Side-chain changes in a nanobody modelled against an autophagy-related protein from Euplotes crassus

The surface covered by the nanobody on this Euplotes crassus autophagy-related protein comprised two helical stretches and the neighbouring loops, with nonpolar side chains interspersed among charged ones. Nothing was assayed, and all structures and effects on binding are a model's predictions.

Target sequence: MHSYKNQNPSFEKRRKDCAKVLEKFPDKVPVVCEIKEDSDLPSMEKNMFLLPTAMTAAEFNYIIRKRMKLDETKCLYIFVKSKYLLKADSVMAEVYALRKDLDGYLYVTIAEESTTGSQIC

Starting nanobody sequence: EVQLVESGGGQVETGGSLRLSCQASGSTTPFYFRAWFRQRPGKEREFVATISSDGDPTTYGSSVKGRFTISRDNAKSTVYLQMNSLKPEDTAVYYCYAFTAPSDSWGQGTQVTVSS

Computed backbone of the complex, before any changes:
């Protein structure tokens, strides 16, 4: 993952930055969303999200698709720590509590799968 | 450093009720959100309920929705879990969770045992 941590290599700075964000937005889950390295998915202009704690992974998936202006035939999968696939009904507060990084951010990786006739993954 | 202490666990028969409490102590800014998790025998820790800093919105895991209610009393730095219509599958160690950026805290857990 060549992403936010590579561009921001200091753990202490990332931790302090996350804390500042959460001081301003105390009921949000801070998520860094990164595209899998070998993916054909389009880049996102902004890959940082502040999500309501009650948001489901399905709702987050929808927001990502709209942000990427993704073709309706493409299916997105969201992984945490590059291996835990998020279930559609997972609550982001749950994911955050169990899977966040030590620096305070929740890092997710998205990948595509092409499907015909399916809009949801 | 924030410390969380759960209380209210114990043994209860199927169909009964228990109320768990989680009191937070220590130097802190306001807690952002609070949650309850549980670990059933042989299972991974799973989500039970979460509550925002102002007490709304709340969200529940599917297995407890309609039976459990999370609430908070910010003046006492305490979060509650009212568990009604308890079933044997609710037997678990229940953990409270508090997030205070940039860190989080977990309680030590309290045992709930629901007998048939």
């Amino acid at each position: 993952m060549h992403s936010y941590k590579n561009q921001n290599p200091s753990f202490e700075k990332r931790r302090k930055d996350c804390a500042k964000v959460l001081e301003k937005f105390p009921d949000k889950v801070p998520v860094v969303c990164e595209i899998k390295e070998d993916s054909d998915l389009p880049s996102m202009e902004k890959n940082m999200f502040l999500l309501p704690t009650a948001m489901t992974a399905a709702e987050f998936n929808y927001i990502i698709r709209k942000r990427m202006k993704l073709d309706e035939t493409k299916c997105l999968y969201i992984f945490v720590k590059s291996k835990y696939l998020l279930k559609a009904d997972s609550v982001m507060a749950e994911v955050y509590a169990l899977r966040k990084d030590l620096d305070g951010y929740l890092y997710v990786t998205i990948a595509e799968e092409s499907t015909t006739g399916s809009q949801i993954c | 450093e924030v410390q969380l202490v759960e209380s209210g666990g114990g043994q209860v028969e199927t169909g009964g009720s228990l109320r768990l409490s989680c009191q937070a102590s220590g130097s802190t800014t306001p807690f952002y959100f609070r949650a309850w998790f549980r670990q059933r025998p042989g299972k991974e820790r799973e989500f039970v309920a979460t509550i925002s800093s102002d007490g709304d919105p709340t969200t529940y895991g599917s297995s407890v929705k309609g039976r459990f209610t999370i609430s908070r009393d910010n003046a006492k730095s305490t979060v509650y879990l009212q568990m009604n219509s308890l079933k044997p599958e609710d037997t678990a160690v229940y953990y409270c969770y508090a997030f205070t950026a940039p860190s989080d805290s977990w309680g030590q857990g309290t045992q709930v045992t629901v007998s048939s």

Numbering runs sequentially along each chain and follows no antibody scheme. Initially, the binder's CDR3 lay against target A19 and L22, its CDR1 and CDR2 reached the loop carrying P26 and D27, and its framework aromatics F37, F47 and W106 covered V91, E94, A97 and L98. Each candidate was compared with the reference, the best design up to that point, which at first was the starting nanobody. All changes were made in the binder.

(1) A101I enlarged a CDR3 alanine that rested against target L22. The change was predicted to be damaging, and the reference was kept. No reliable binding pose emerged, so a lack of room for the branched side chain was only a possible explanation.

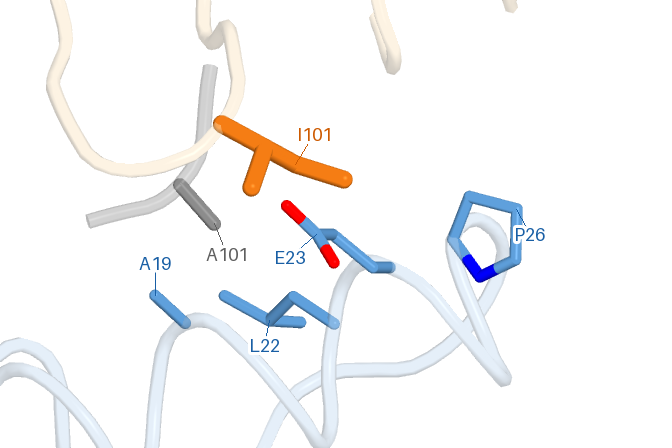
A101I near target A19, L22, E23 and P26, with the old side chain in gray, the new one in orange and target residues in blue. Here and below, any dashes link polar atoms that lie close in one sampled model; the text follows the consensus of the predictions, so the two can differ.

(2) S52V replaced a CDR2 serine that only grazed target D27. This was also predicted to be damaging, and the candidate could not be placed on the target with confidence. A small polar group may suit the vicinity of a carboxylate better than a branched hydrocarbon.

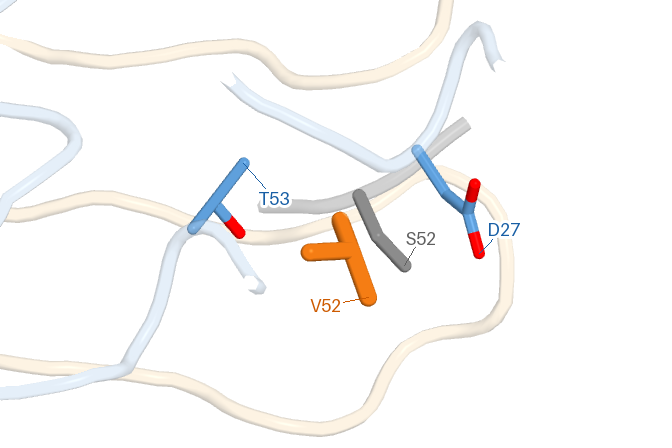
S52V beside target D27 and T53.

(3) In CDR3, P102D exchanged a proline lying against target A19 for aspartate. The prediction was that this would be damaging. The binding mode became uncertain, perhaps because the loop lost both the proline's rigidity and a nonpolar surface suited to alanine.

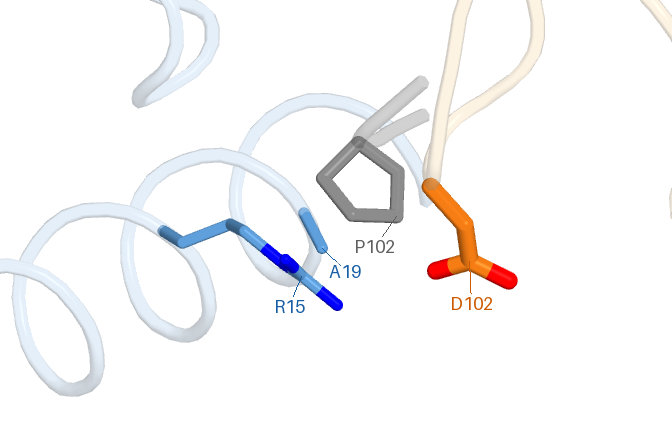
P102D laid onto the reference pose, near target R15 and A19.

(4) F33N/P102S altered the CDR1 phenylalanine that contacted target T53 and A93, along with the proline at target A19. Together the changes were predicted to be damaging and gave no dependable pose. Both replaced a nonpolar ring with a small polar group, but their effects could not be separated.

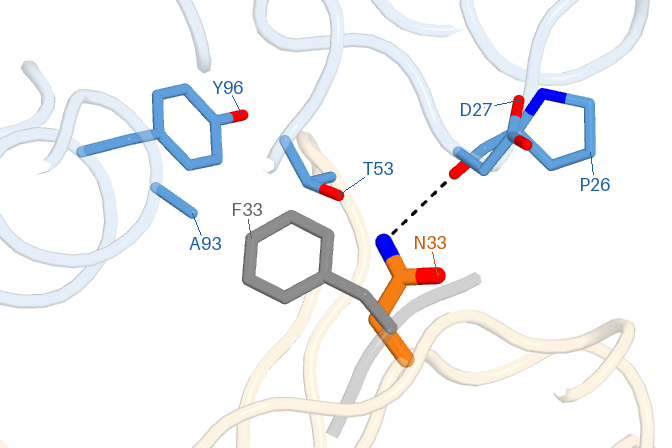
F33N among target P26, D27, T53, A93 and Y96.

(5) T59E put glutamate in place of a CDR2 threonine adjoining target V91. It was predicted to be damaging, leaving the starting design as the reference. The complex was poorly defined, although a charge beside a nonpolar valine would plausibly be costly to strip of water.

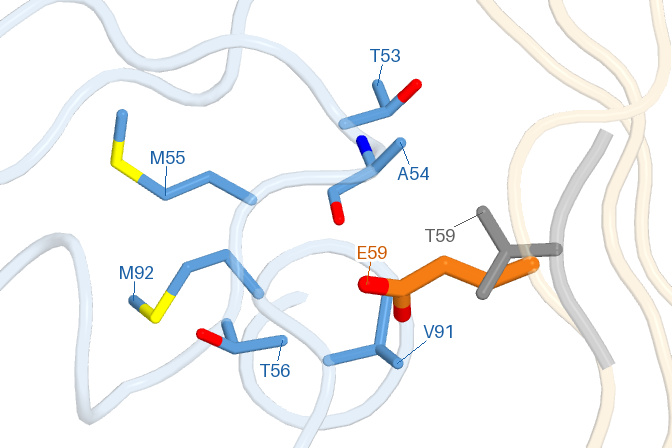
T59E laid onto the reference pose, near target T53, A54, V91 and M92.

(6) Y32N shortened a CDR1 tyrosine that leaned on target P26. The change was predicted to be strongly advantageous, and this candidate became the reference. N32 still touched P26 and also formed hydrogen bonds to the target backbone at L22 and P26. A short amide apparently suited the exposed main chain here, adding directional bonds that the tyrosine had not made.

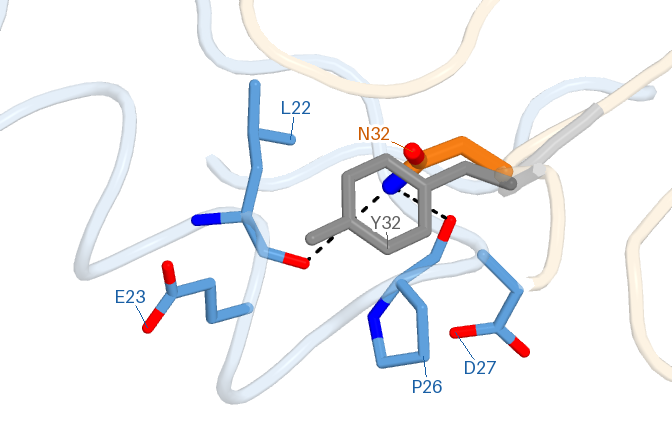
Y32N beside target L22, E23, P26 and D27.

(7) F33W/D54N enlarged the ring that now contacted target T53, A93 and Y96, and neutralised a CDR2 aspartate close to target D27. The pair was predicted to be advantageous and was carried forward. W33 retained the same partners, N54 made no persistent contact, and binder P102 settled against target A19, although hydrogen bonds from binder N32 to L22 and from binder Y97 to K100 were lost. Broader aromatic coverage and relief of charge repulsion were both plausible causes, which this candidate could not distinguish.

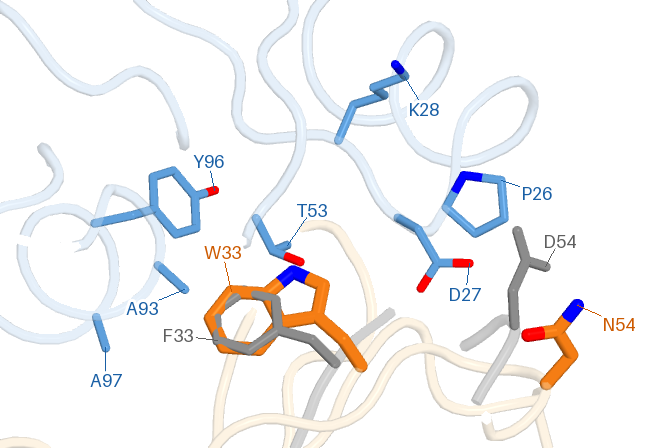
F33W/D54N with target P26, D27, T53, A93 and Y96.

(8) A101I was applied to the updated reference, where the alanine still touched target L22. Again the change was predicted to be damaging. I101 contacted target A19 instead, while binder P102 lost that contact, suggesting that the extra bulk displaced the loop. A new salt bridge between binder E44 and target R99 did not compensate.

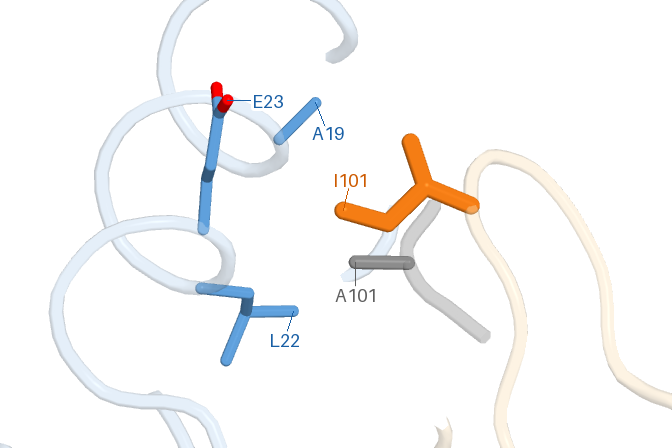
A101I beside target A19, L22 and E23.

(9) S52V was also revisited, with the serine still at the margin of target D27. In this background it was predicted to be severely damaging, and no credible pose was obtained. So marginal a contact did not explain the size of the effect; the serine may have helped to shape CDR2.

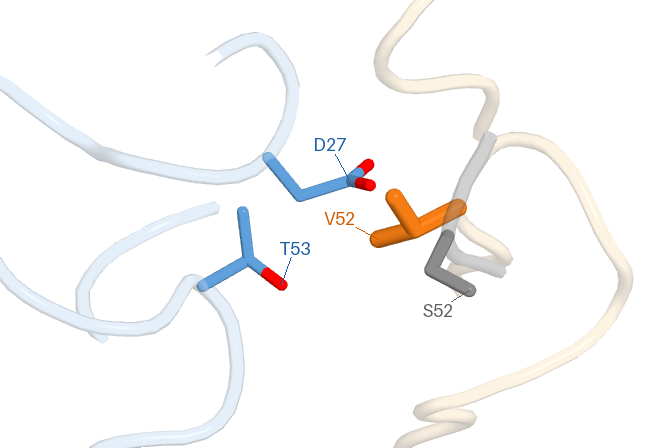
S52V laid onto the reference pose, near target D27 and T53.

(10) P30T/R34M changed two CDR1 residues, neither in sustained contact with the target. The combination was predicted to be damaging and was dropped. The new side chains also stayed clear of the target, while hydrogen bonds appeared from binder N32 to the L22 backbone and from the binder F47 backbone to target E94. These contacts did not account for the outcome.

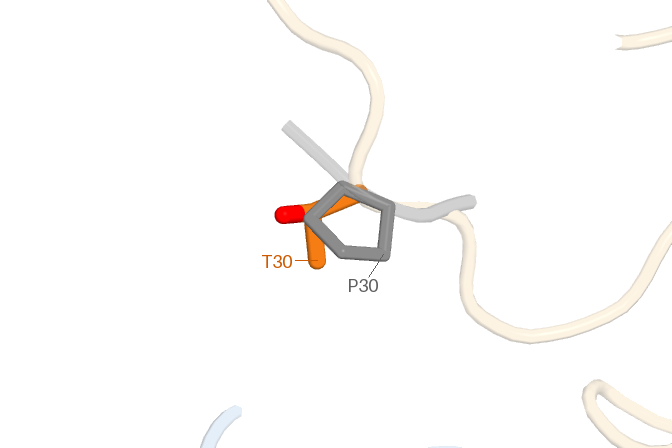
P30T, with no target residue close enough to be drawn.

(11) F99L reduced a CDR3 side chain lying against target L22, Y96 and K100. The change was predicted to be advantageous, giving a new reference. L99 kept L22 and Y96 but no longer touched K100. Elsewhere, binder N32 regained its hydrogen bond to the L22 backbone, W33 bonded main chain to main chain with target P26, and the F47 backbone bonded to target E94. The smaller residue probably preserved the useful hydrophobic contact while letting the surfaces seat more closely.

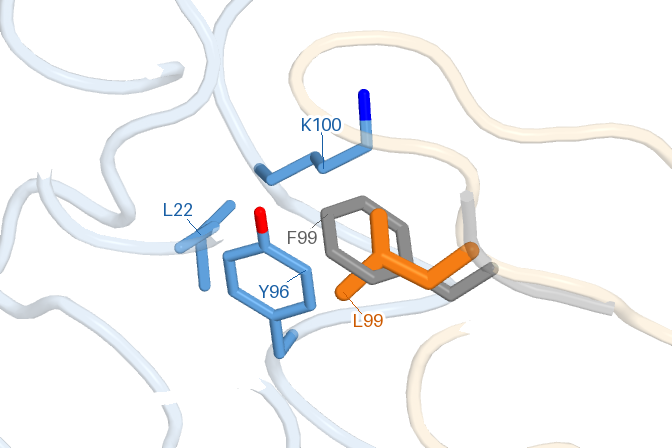
F99L among target L22, Y96 and K100.

(12) A101D introduced a charge at the alanine resting on target L22. This was predicted to be severely damaging. D101 found no stable partner, and the hydrogen bonds just gained by binder N32, W33 and F47 disappeared. A carboxylate is a poor match for leucine, and the distant losses suggested that the whole binder had shifted.

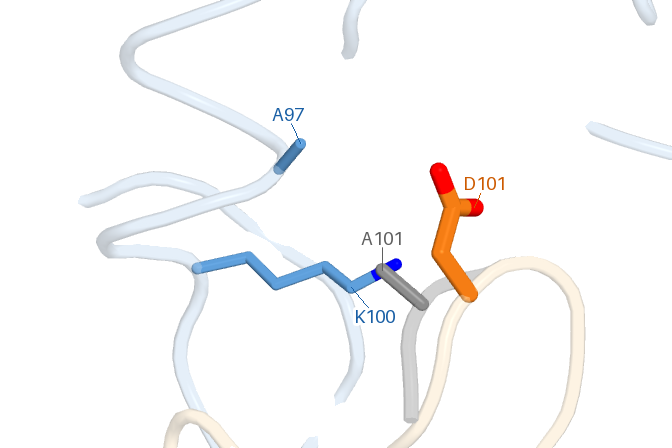
A101D with the reference binder laid onto the candidate's pose, near target A97 and K100.

(13) S53I/A101I replaced the CDR2 serine that hydrogen-bonded to target D27 through side chain and backbone, together with the alanine at target L22. The candidate's changes were predicted to be damaging. I53 lay against P26 and D27 but kept only the backbone bond, and I101 touched A19, L22 and E23. Binder T59 gained contact with target V91, whereas W33 lost its bond to P26, P102 its contact with A19, and S103 its bond to R15. Added nonpolar contact seemingly failed to repay these losses, though the share due to S53I was unknown.

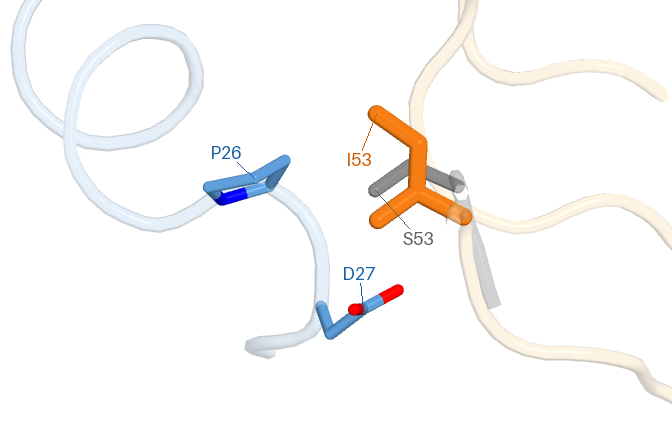
S53I beside target P26 and D27.

(14) W33F restored phenylalanine where tryptophan covered target D27, T53, A93 and Y96 and bonded through its backbone to P26. The reversal was predicted to be damaging. F33 kept T53, A93 and Y96 and reached V29, but lost D27 and the P26 bond. Binder T50 and T59 gained contacts, while the F47 bond to target E94 and the hold of P102 and S103 on target R15 lapsed. This single change supported a contribution from the larger ring itself, without settling that of D54N.

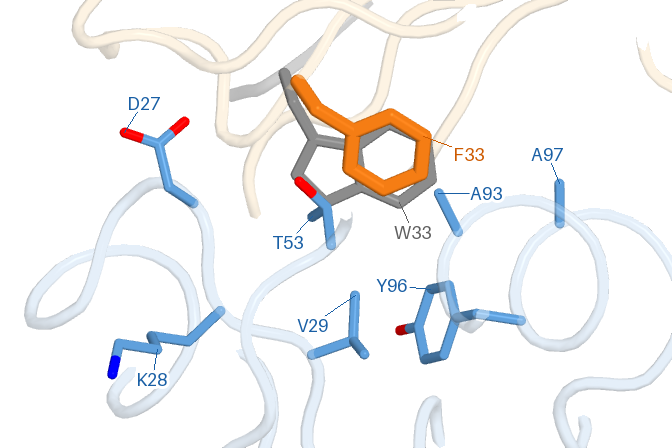
W33F among target D27, V29, T53, A93 and Y96.

(15) G55K added a long, positive side chain at a CDR2 glycine with no lasting target contact. It was predicted to be damaging. K55 engaged nothing steadily, and the hydrogen bonds from binder S53 to target D27 and from W33 to P26 were lost. Glycine may have permitted a turn that positioned S53.

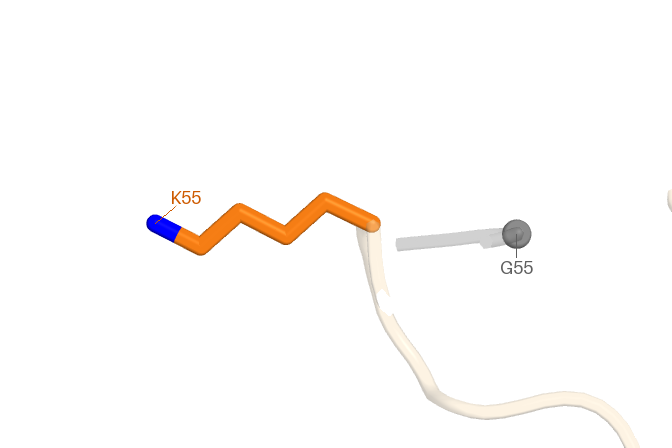
G55K with the reference binder laid onto the candidate's pose and no target residue close enough to be drawn.

(16) Y97T removed the aromatic ring at the base of CDR3 that lay on target A97. The effect was predicted to be severely damaging, with no trustworthy pose remaining. Threonine was probably too short to cover the small alanine on the target helix.

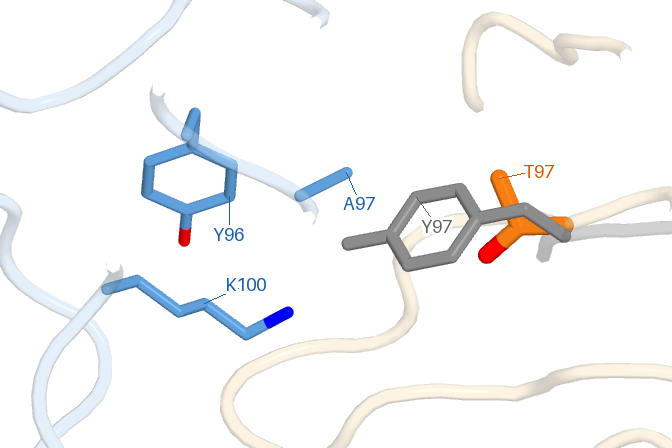
Y97T near target Y96, A97 and K100.

(17) A101E placed a longer acidic side chain at the alanine adjoining target L22. This change was predicted to be severely damaging, and the binding mode was unresolved. Since isoleucine and aspartate had also fared poorly here, limited space seemed the common cause, with negative charge an added burden.

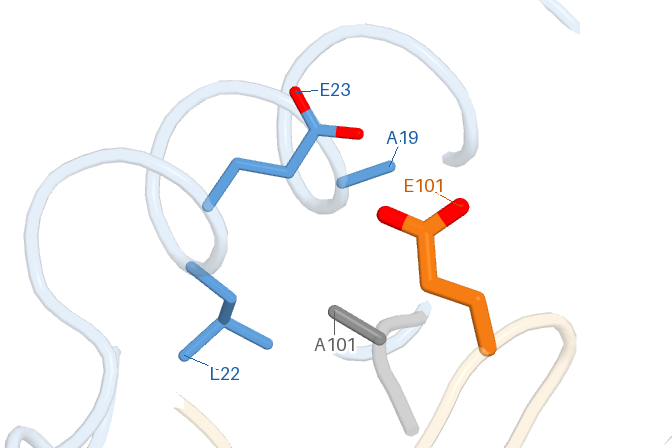
A101E laid onto the reference pose, near target A19, L22 and E23.

The best design overall was candidate 11, carrying Y32N/F33W/D54N/F99L. It was predicted to be far superior to the starting nanobody, and its interface was modelled with confidence.

Final nanobody sequence: EVQLVESGGGQVETGGSLRLSCQASGSTTPFNWRAWFRQRPGKEREFVATISSNGDPTTYGSSVKGRFTISRDNAKSTVYLQMNSLKPEDTAVYYCYALTAPSDSWGQGTQVTVSS

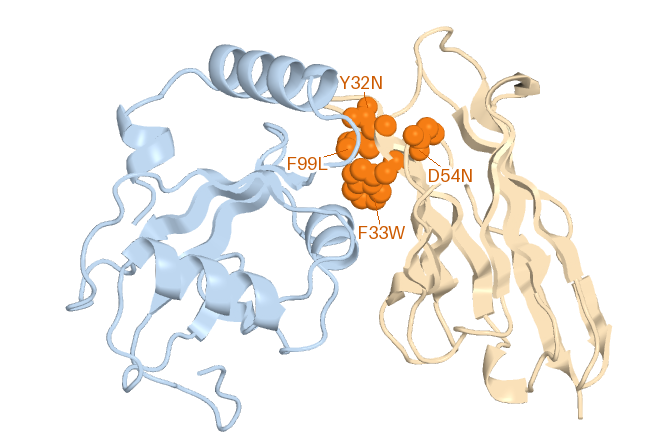
The final complex, with the target in pale blue, the binder in pale orange and side chains differing from the start as orange spheres.

Against this target, the predictions favored a short amide at binder position 32 to bond with the backbone at L22 and P26, tryptophan at 33 to span D27, T53, A93 and Y96, and leucine over phenylalanine at 99 against L22 and Y96. They also favored retaining tyrosine at 97 over target A97, alanine at 101 beside L22, and proline at 102 against R15 and A19. Near target D27, the preferred CDR2 had serines at 52 and 53, glycine at 55 and a neutral residue at 54, although positions 53 and 54 were never changed alone.

The final model also relied on binder F37, F47 and W106 covering the target surface from V91 to L98, with salt bridges from binder E44 to R99 and D104 to K100, and a hydrogen bond from S103 to R15; none of these positions was varied. The predictions disfavored extra bulk at 101, acidic side chains at 59, 101 and 102, and loss of the ring at 97. They also cautioned against treating loop residues with little target contact, such as S52 and G55, as free to change.